# A nanobody against a PqqD family protein, side chain by side chain

We begin with a 120-residue nanobody modelled on its target, a PqqD family protein from Enterobacterales. CDR1 and CDR2 sit against a largely helical patch, while CDR3 reaches residues near both ends of the target chain.

Here is the target: MNEKFFFISEDVKWKEVNESIIIDPDYALNSTAAFVFKRITDGLSNLQIADALSMEFDADISVITADLEDLLQDMQEEKIIKEATQRN

And here is the starting binder: EVQLVESGGGLVQAGGSLRLSCAASGFTVSDYLMDWYRQAPGKQRVVVASISKTGYRLYSNSVKGRFTISRDNAKNTVYLQMNSLKPEDTAVYYCAALRVLTTGEVQRYWGQGTQVTVSS

Co-folded model of the target and the binder:
């Protein structure tokens, strides 16, 4: 997995309620997606988010990496997040 | 002018400890993701510890349990406490500050690095 950064799409309105992320009007992210979303707002890369998931969910890093790639792709297709531009 | 200045590196025997400091100027460390990277000879620079704006801390598996990242906002300084050092920890250690701008661009600043050498 190559290092990538993401940011929340400017059109997305959201709030944190307890441990959940609610995207307006009423779309609640599941617990894994909410965790990933919050780490994106922290500025973590995909590589760092995989490490964070491994720490939080006690799962094999190879499985986490594949699942995270799929989740990030889904969140991009749903226009929740965008990939950030890295300058050389 | 943004500046990150690392200090605290040196030569230490395996099993020993070092504390690295990263003094920042030109910006407030609590507004950024603050990272420690390291680069061993002939290898790519890799992140080993991070502290987010809200204080979320993350470690690579290779250093978890041995290294501790911390932040002193009053001194605008980030630290890396390195315990139980191993020869494979030998590297140049870099402090970095990162944020993703509202334009979608990653803004990243680097320090000059400090050498850590762990002898067996």

Numbering runs sequentially along each chain, with no antibody scheme. Binder Leu33 rests on target Leu44, and binder Asp35 and Ser50 hydrogen-bond to target Gln48. In CDR2, Ser52 lies against target Asp42, while the binder's Tyr56 and Leu58 cover the helical surface. In CDR3, Leu98, Val106 and Arg108 gather around target Phe5.

Every structure and binding outcome we discuss is computed rather than measured. All substitutions are in the binder, and each variant is built on the baseline, meaning the best design so far.

## 1. Leu98→Phe + Arg108→Phe

For Leu98→Phe + Arg108→Phe, the predicted call is far worse than the start. Both original side chains lie against target Phe5, and binder Arg108 forms a salt bridge with target Glu3, which phenylalanine cannot do. The variant has no reliable modelled placement, so we cannot say what the new rings touch.

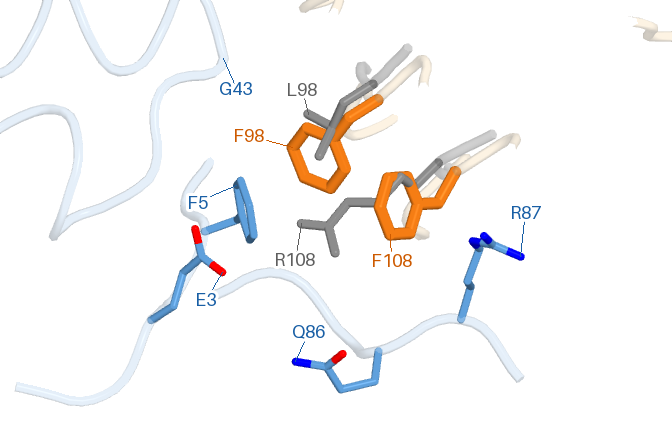
Leu98→Phe + Arg108→Phe near target Glu3 and Phe5, with old side chains in gray, new ones in orange and target residues in blue. The close-ups each come from a single predicted structure, whose polar contacts are dashed; the text goes by what most predictions agree on, which may be fewer bonds.

## 2. Asp35→Gln + Ser52→Tyr

What Asp35→Gln + Ser52→Tyr does to predicted binding is reduce it sharply. In the baseline, binder Asp35 hydrogen-bonds to target Gln48, and binder Ser52 fits against target Asp42. Larger side chains may crowd these spots, but without a trustworthy pose that remains a guess.

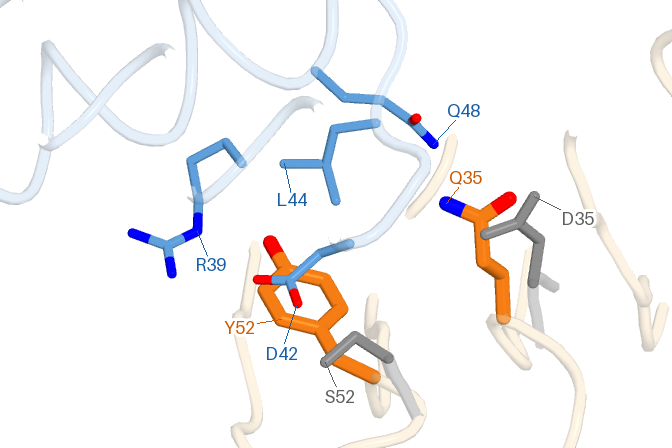
Asp35→Gln + Ser52→Tyr, with target Arg39, Asp42, Leu44 and Gln48.

## 3. Gly104→Asn + Arg108→Phe

The Gly104→Asn + Arg108→Phe variant is predicted to associate far less readily than the baseline. Binder Gly104 normally makes a backbone hydrogen bond with target Thr85, and glycine's flexibility may help it get there. The other substitution removes the charge that pairs with target Glu3. Either could matter, and the new complex is too uncertain to tell us which.

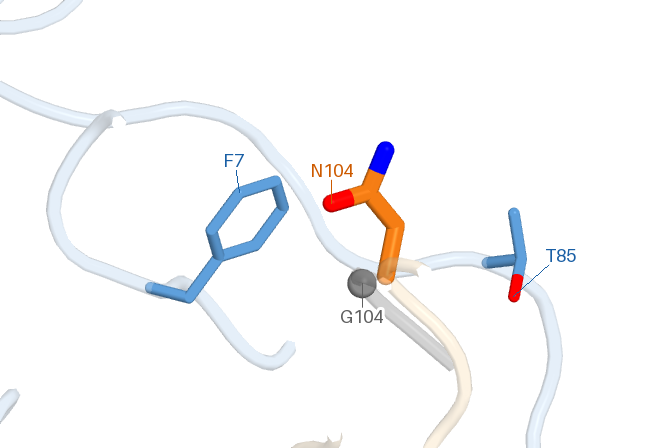
Gly104→Asn, with target Phe7 and Thr85.

## 4. Leu33→His + Gly104→Lys

We expect Leu33→His + Gly104→Lys to bind much less avidly than the baseline. A polar ring replaces the greasy side chain on target Leu44, and a long, charged residue replaces the glycine paired with target Thr85. Both are plausible liabilities, though no dependable structure emerges to show it. The start remains our baseline.

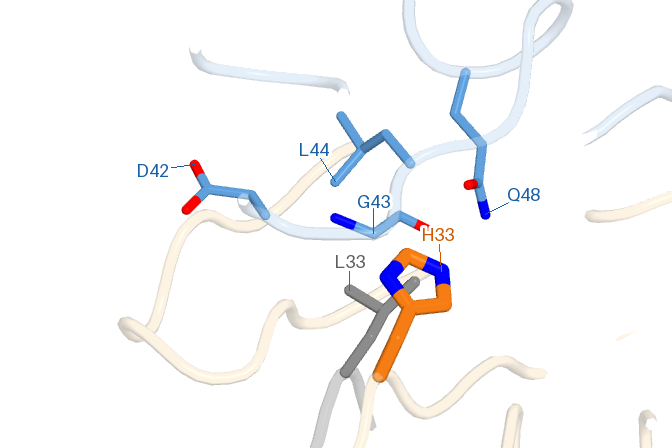
Leu33→His, with target Asp42, Gly43, Leu44 and Gln48.

## 5. Tyr56→Thr + Arg108→Lys

The calculation places Tyr56→Thr + Arg108→Lys below the baseline. The tyrosine covers target Arg39 and Ala52, whereas threonine only grazes target Asp42. Lysine keeps the positive charge, yet loses arginine's salt bridge to target Glu3 and its packing on target Phe5. Nearby binder residues pick up some packing, apparently too little to compensate.

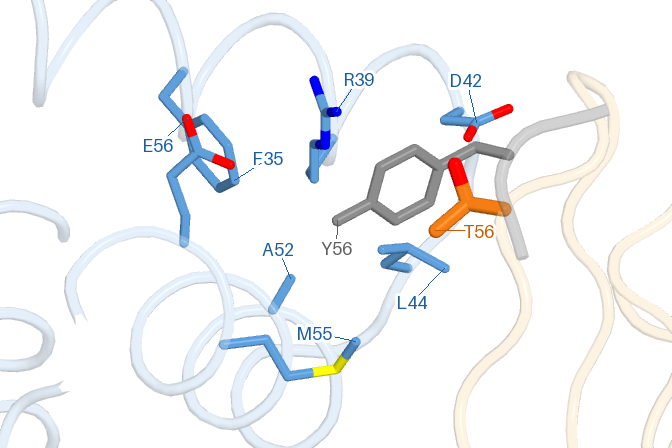
Tyr56→Thr, with target Arg39, Asp42, Leu44 and Ala52.

## 6. Thr54→Asn

For Thr54→Asn, the computed verdict is better. Threonine hardly reaches target Asp42, but asparagine hydrogen-bonds to it, and binder Tyr56 gains packing on target Leu44. The likely explanation is that asparagine carries a hydrogen-bond donor farther from the backbone, within reach of the carboxylate. This substitution stands alone, so it gets the credit, and we carry it forward.

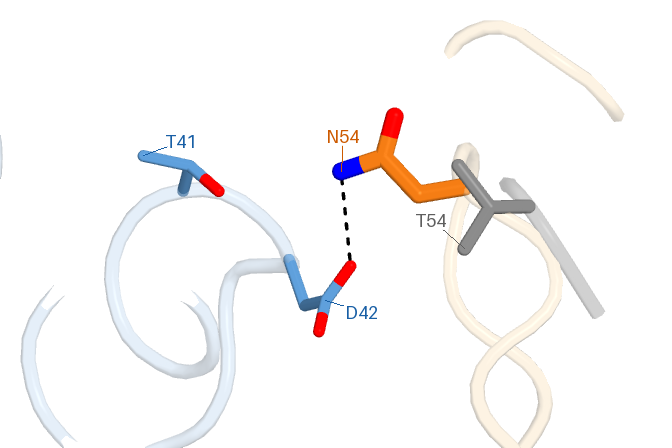
Thr54→Asn, with target Thr41 and Asp42.

## 7. Tyr56→Asp + Leu58→Ser

The effect of Tyr56→Asp + Leu58→Ser on modelled binding is a large reduction. Aspartate gives up the ring's packing and puts a negative charge beside target Asp42. Serine merely brushes target Leu44, where leucine spans target Gln48, Asp51, Ala52 and Met55. Binder Ser52 also loses a hydrogen bond it has in the baseline with target Asp42. Repulsion and lost packing probably add together.

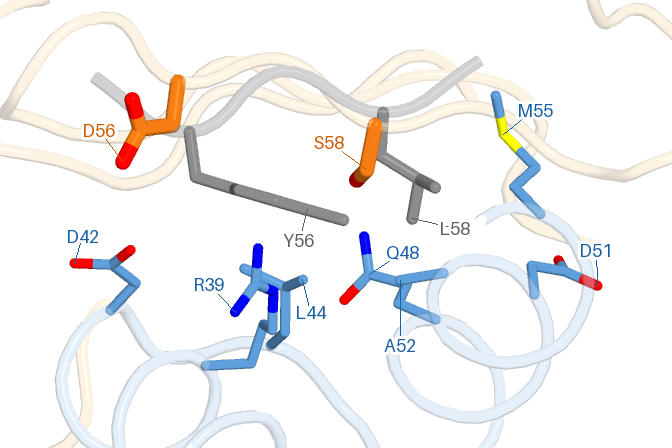
Tyr56→Asp + Leu58→Ser, with target Arg39, Asp42, Gln48, Ala52 and Met55.

## 8. Lys53→Asn + Leu98→Asn

With Lys53→Asn + Leu98→Asn, the binder is predicted to associate more readily than the baseline. Position 53 still only skims target Thr41 and Asp42, and position 98 still lies on target Phe5. Binder Tyr56 adds packing against target Asp42, but the contacts do not really explain the gain or tell us which substitution supplies it. Both join the baseline.

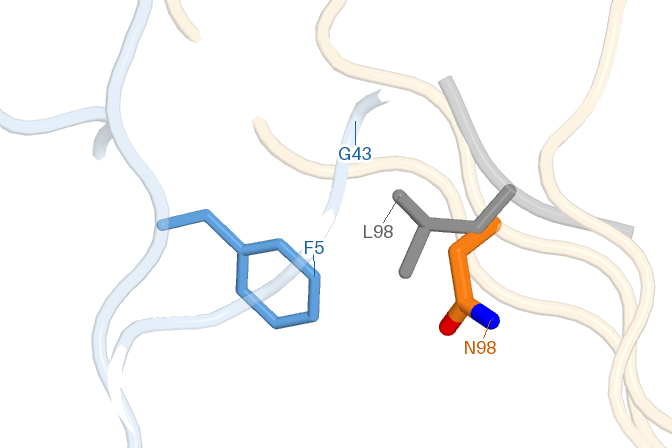
Leu98→Asn, with target Phe5 and Gly43.

## 9. Leu58→Ala

The Leu58→Ala variant is expected to bind less avidly than the baseline. Alanine gives up leucine's contacts with target Gln48, Asp51, Ala52 and Met55, and just grazes target Leu44. Other contacts rearrange: binder Val47 meets target Gln48, while binder Ser52 loses its hydrogen bond to target Asp42. Both side chains are nonpolar, so we infer that leucine's size and shape matter here.

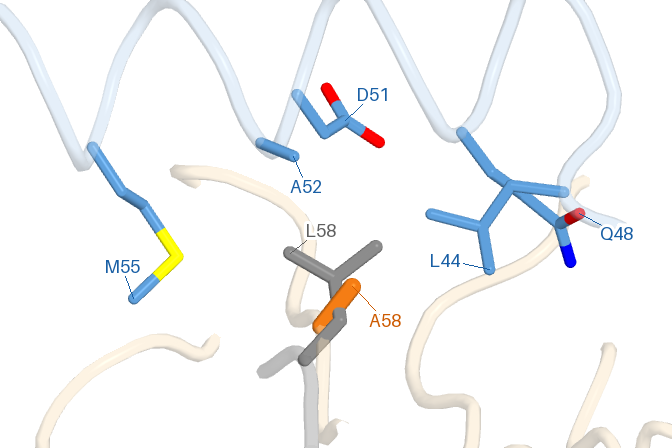
Leu58→Ala, with target Leu44, Gln48, Asp51, Ala52 and Met55.

## 10. Ser50→Gly + Tyr56→Asn

The prediction puts Ser50→Gly + Tyr56→Asn far below the baseline. Glycine has no hydroxyl to bond with target Gln48. Asparagine keeps only a faint touch on target Asp42, where tyrosine also covers target Arg39, Leu44 and Ala52. Binder Ser52 loses its hold on target Asp42 too, so the cost seems to be spread across CDR2.

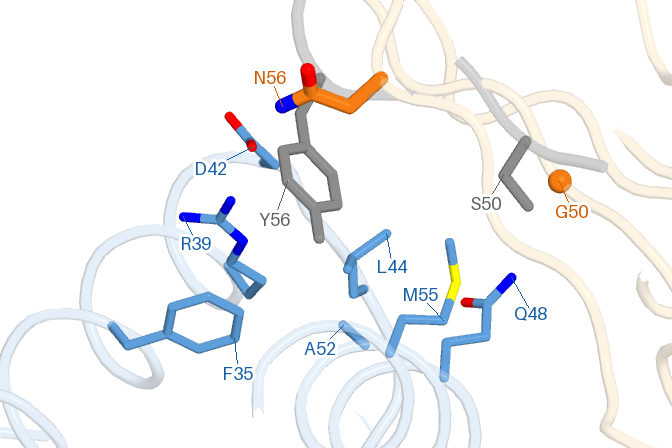
Ser50→Gly + Tyr56→Asn, with target Arg39, Asp42, Leu44, Gln48 and Ala52.

## 11. Asn54→Asp + Tyr56→His

For Asn54→Asp + Tyr56→His, the predicted call is far worse. Aspartate has nearly the shape of asparagine, but it trades a hydrogen bond to target Asp42 for a like charge at close range. Histidine, although aromatic, scarcely reaches target Arg39 and Asp42, and the bond from binder Ser52 to target Asp42 goes as well. Charge and ring size may both contribute.

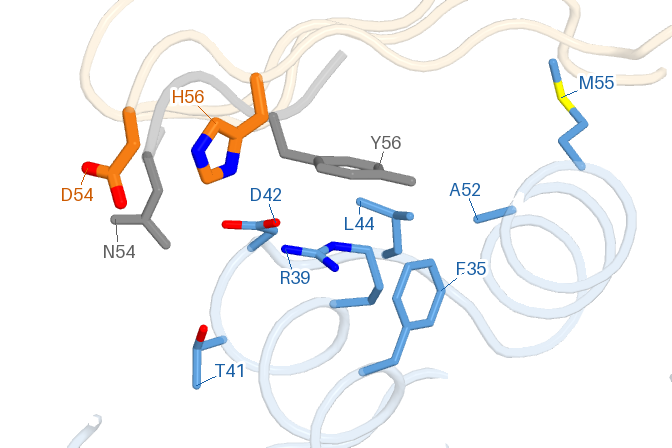
Asn54→Asp + Tyr56→His, with target Arg39, Thr41, Asp42 and Leu44.

## 12. Ser52→Leu + Val106→Ile

What Ser52→Leu + Val106→Ile does to computed binding is weaken it greatly. Isoleucine keeps valine's contacts and adds packing on target Ala84 and Thr85. Leucine lies against target Asp42 and Leu44 but cannot supply serine's hydrogen bond. Around it, binder Asn54 loses its bond to target Asp42, and binder Tyr56 comes off target Arg39 and Asp42. That makes the leucine our suspect, although the pair cannot prove it.

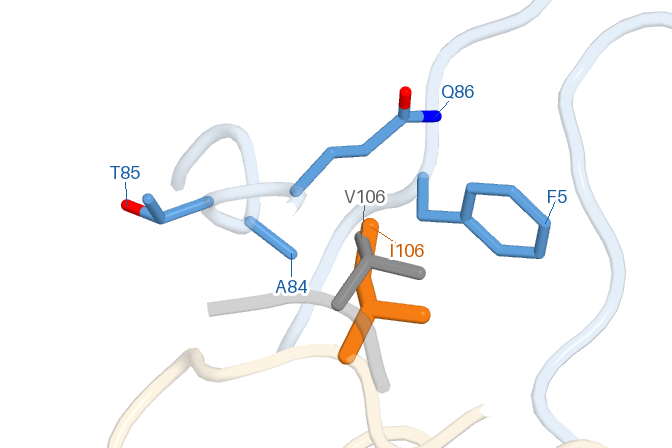
Val106→Ile, with target Phe5, Ala84, Thr85 and Gln86.

## 13. Tyr59→His + Glu105→Asp

The Tyr59→His + Glu105→Asp variant is modelled as associating about as readily as the baseline. Either ring at position 59 just brushes target Met55. Binder Glu105 only skims target Thr85 in this baseline, and aspartate is similarly light on target Thr85 and Arg87. Little seems to be gained or lost, and we keep neither substitution.

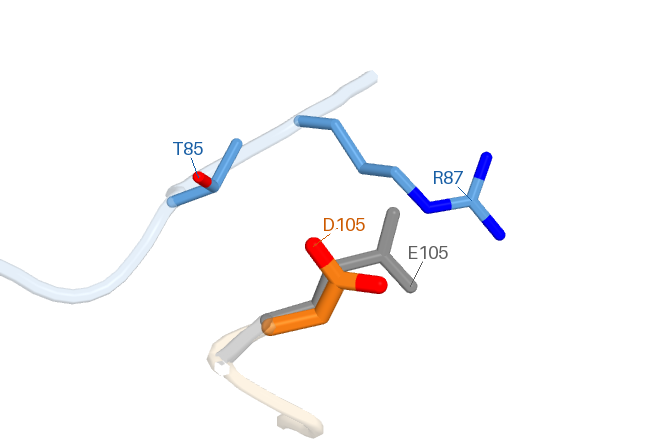
Glu105→Asp, with target Thr85 and Arg87.

## 14. Leu58→Tyr + Arg108→Gln

We expect Leu58→Tyr + Arg108→Gln to bind less avidly than the baseline. Tyrosine hydrogen-bonds to target Asp51 and reaches target Leu44, but gives up target Ala52 and Met55. Glutamine retains neither the salt bridge to target Glu3 nor the contact with target Phe5, and binder Asp35 loses its bond to target Gln48. The new hydrogen bond apparently cannot pay for all that.

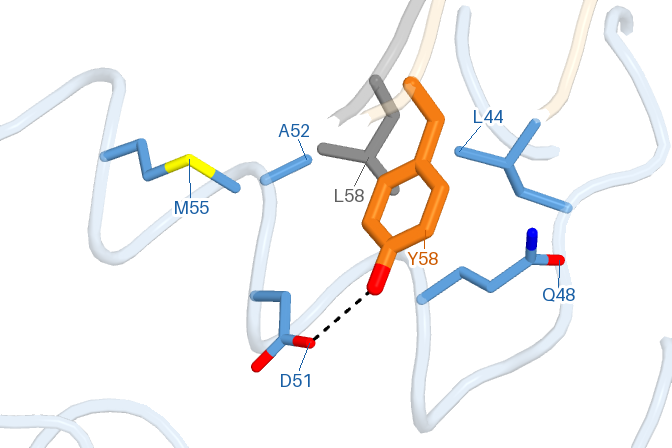
Leu58→Tyr, with target Leu44, Gln48, Asp51, Ala52 and Met55.

## 15. Asn53→Tyr + Asn98→Asp

The calculation ranks Asn53→Tyr + Asn98→Asp below the baseline. Tyrosine gains a hydrogen bond to the backbone of target Thr41 and rests on target Asp42. Aspartate stays on target Phe5, although binder Arg108 slips off that ring. A charge beside a nonpolar ring may be costly, but the contacts alone give no clear explanation.

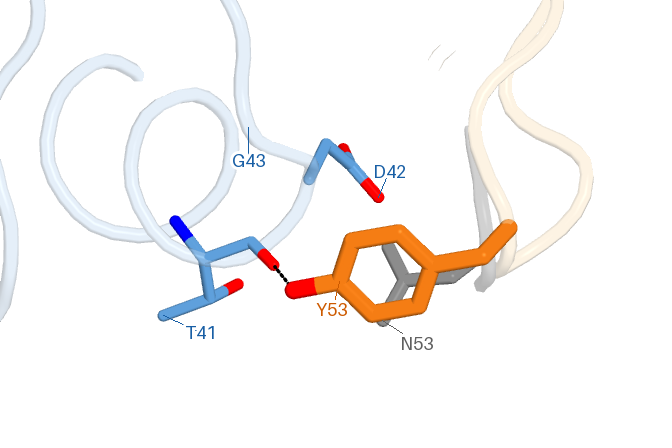
Asn53→Tyr, with target Thr41, Asp42 and Gly43.

## 16. Asp35→Tyr + Leu58→Ser

For Asp35→Tyr + Leu58→Ser, the computed verdict is far worse. Target Gln48 loses its hydrogen bonds to binder positions 35 and 50, and the new serine makes only glancing contact with target Gln48 and Ala52. Stripping that glutamine of its polar partners while removing leucine's broad packing plausibly accounts for the drop.

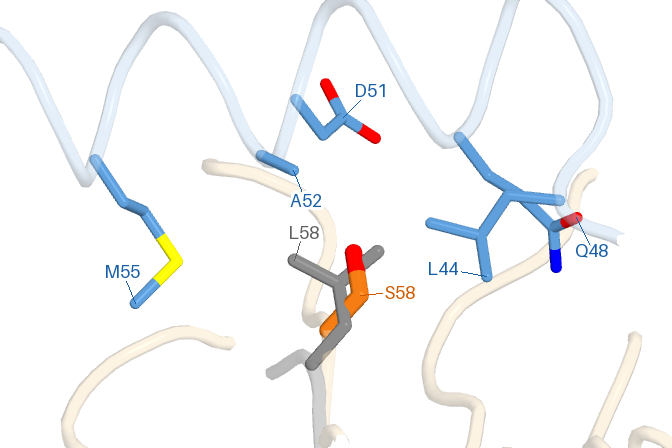
Leu58→Ser, with target Gln48, Asp51, Ala52 and Met55.

## 17. Tyr59→Phe + Arg99→Ile

The effect of Tyr59→Phe + Arg99→Ile on predicted binding is to improve it. Position 59 still only brushes target Met55, and position 99 has no lasting target contact before or after. Elsewhere in CDR3, binder Leu101 gains target Arg87 and binder Thr103 gains target Phe7 and Glu10, while binder Val100 and Val106 give up some packing. The benefit may be indirect, through a resettled loop. We carry both substitutions forward.

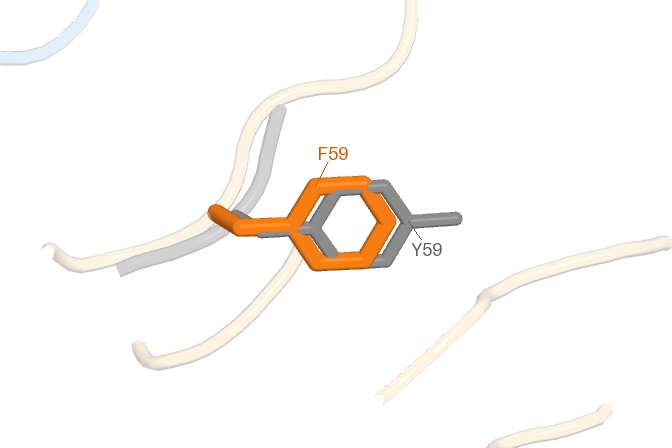
Tyr59→Phe, with no target residue near enough to be drawn.

## 18. Arg57→His + Leu58→Gly

With Arg57→His + Leu58→Gly, the binder is predicted to associate far less readily than the baseline. Neither new residue stays in touch with the target, and binder Tyr56 loses target Ala52. The arginine only grazes target Met55 to begin with, so the missing leucine is the likelier cause, in keeping with what alanine does there.

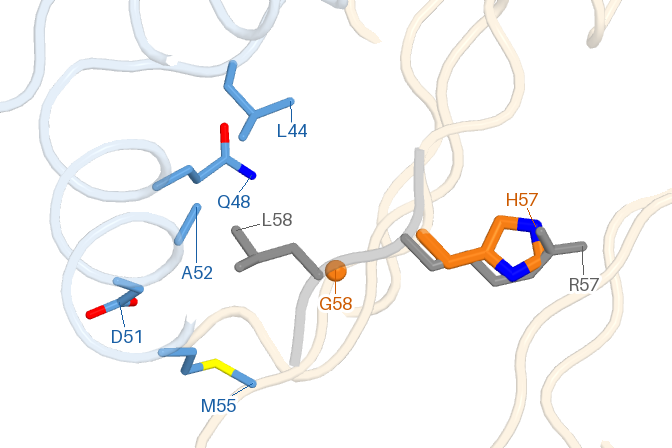
Arg57→His + Leu58→Gly, with target Gln48, Asp51, Ala52 and Met55.

## What this target wants from a binder

The best design overall carries Lys53→Asn + Thr54→Asn + Tyr59→Phe + Leu98→Asn + Arg99→Ile. Its predicted binding is far better than the start's, and its interface is modelled with confidence.

Here is its sequence: EVQLVESGGGLVQAGGSLRLSCAASGFTVSDYLMDWYRQAPGKQRVVVASISNNGYRLFSNSVKGRFTISRDNAKNTVYLQMNSLKPEDTAVYYCAANIVLTTGEVQRYWGQGTQVTVSS

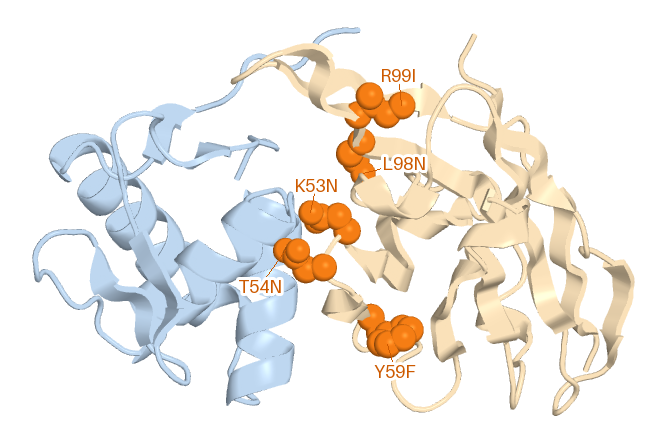
The whole final complex, with the target in pale blue, the binder in pale orange and side chains that differ from the start as orange spheres.

So what do the predictions favor? On the helical patch, they favor broad packing from tyrosine at binder position 56 and leucine at 58. Every variant replacing either fares worse, although only the leucine is tested alone.

Around target Asp42, they favor compact, neutral hydrogen-bond donors, namely binder Ser52 and Asn54. Around target Gln48, they favor keeping the polar partners, binder Asp35 and Ser50, with binder Leu33 on nearby target Leu44.

In CDR3, the favored design uses Gly104 and Val106 to pair with the backbone of target Thr85. Salt bridges join binder Arg108 to target Glu3 and binder Glu105 to target Arg87, though aspartate at 105 appears tolerated in an earlier baseline. Asparagines at binder positions 53 and 98 are supported only as a pair, as are binder Phe59 and Ile99.

Finally, the predictions argue against putting negative charge beside target Asp42, shrinking the side chains at binder positions 56 and 58, and adding bulk where a small polar residue already makes a hydrogen bond.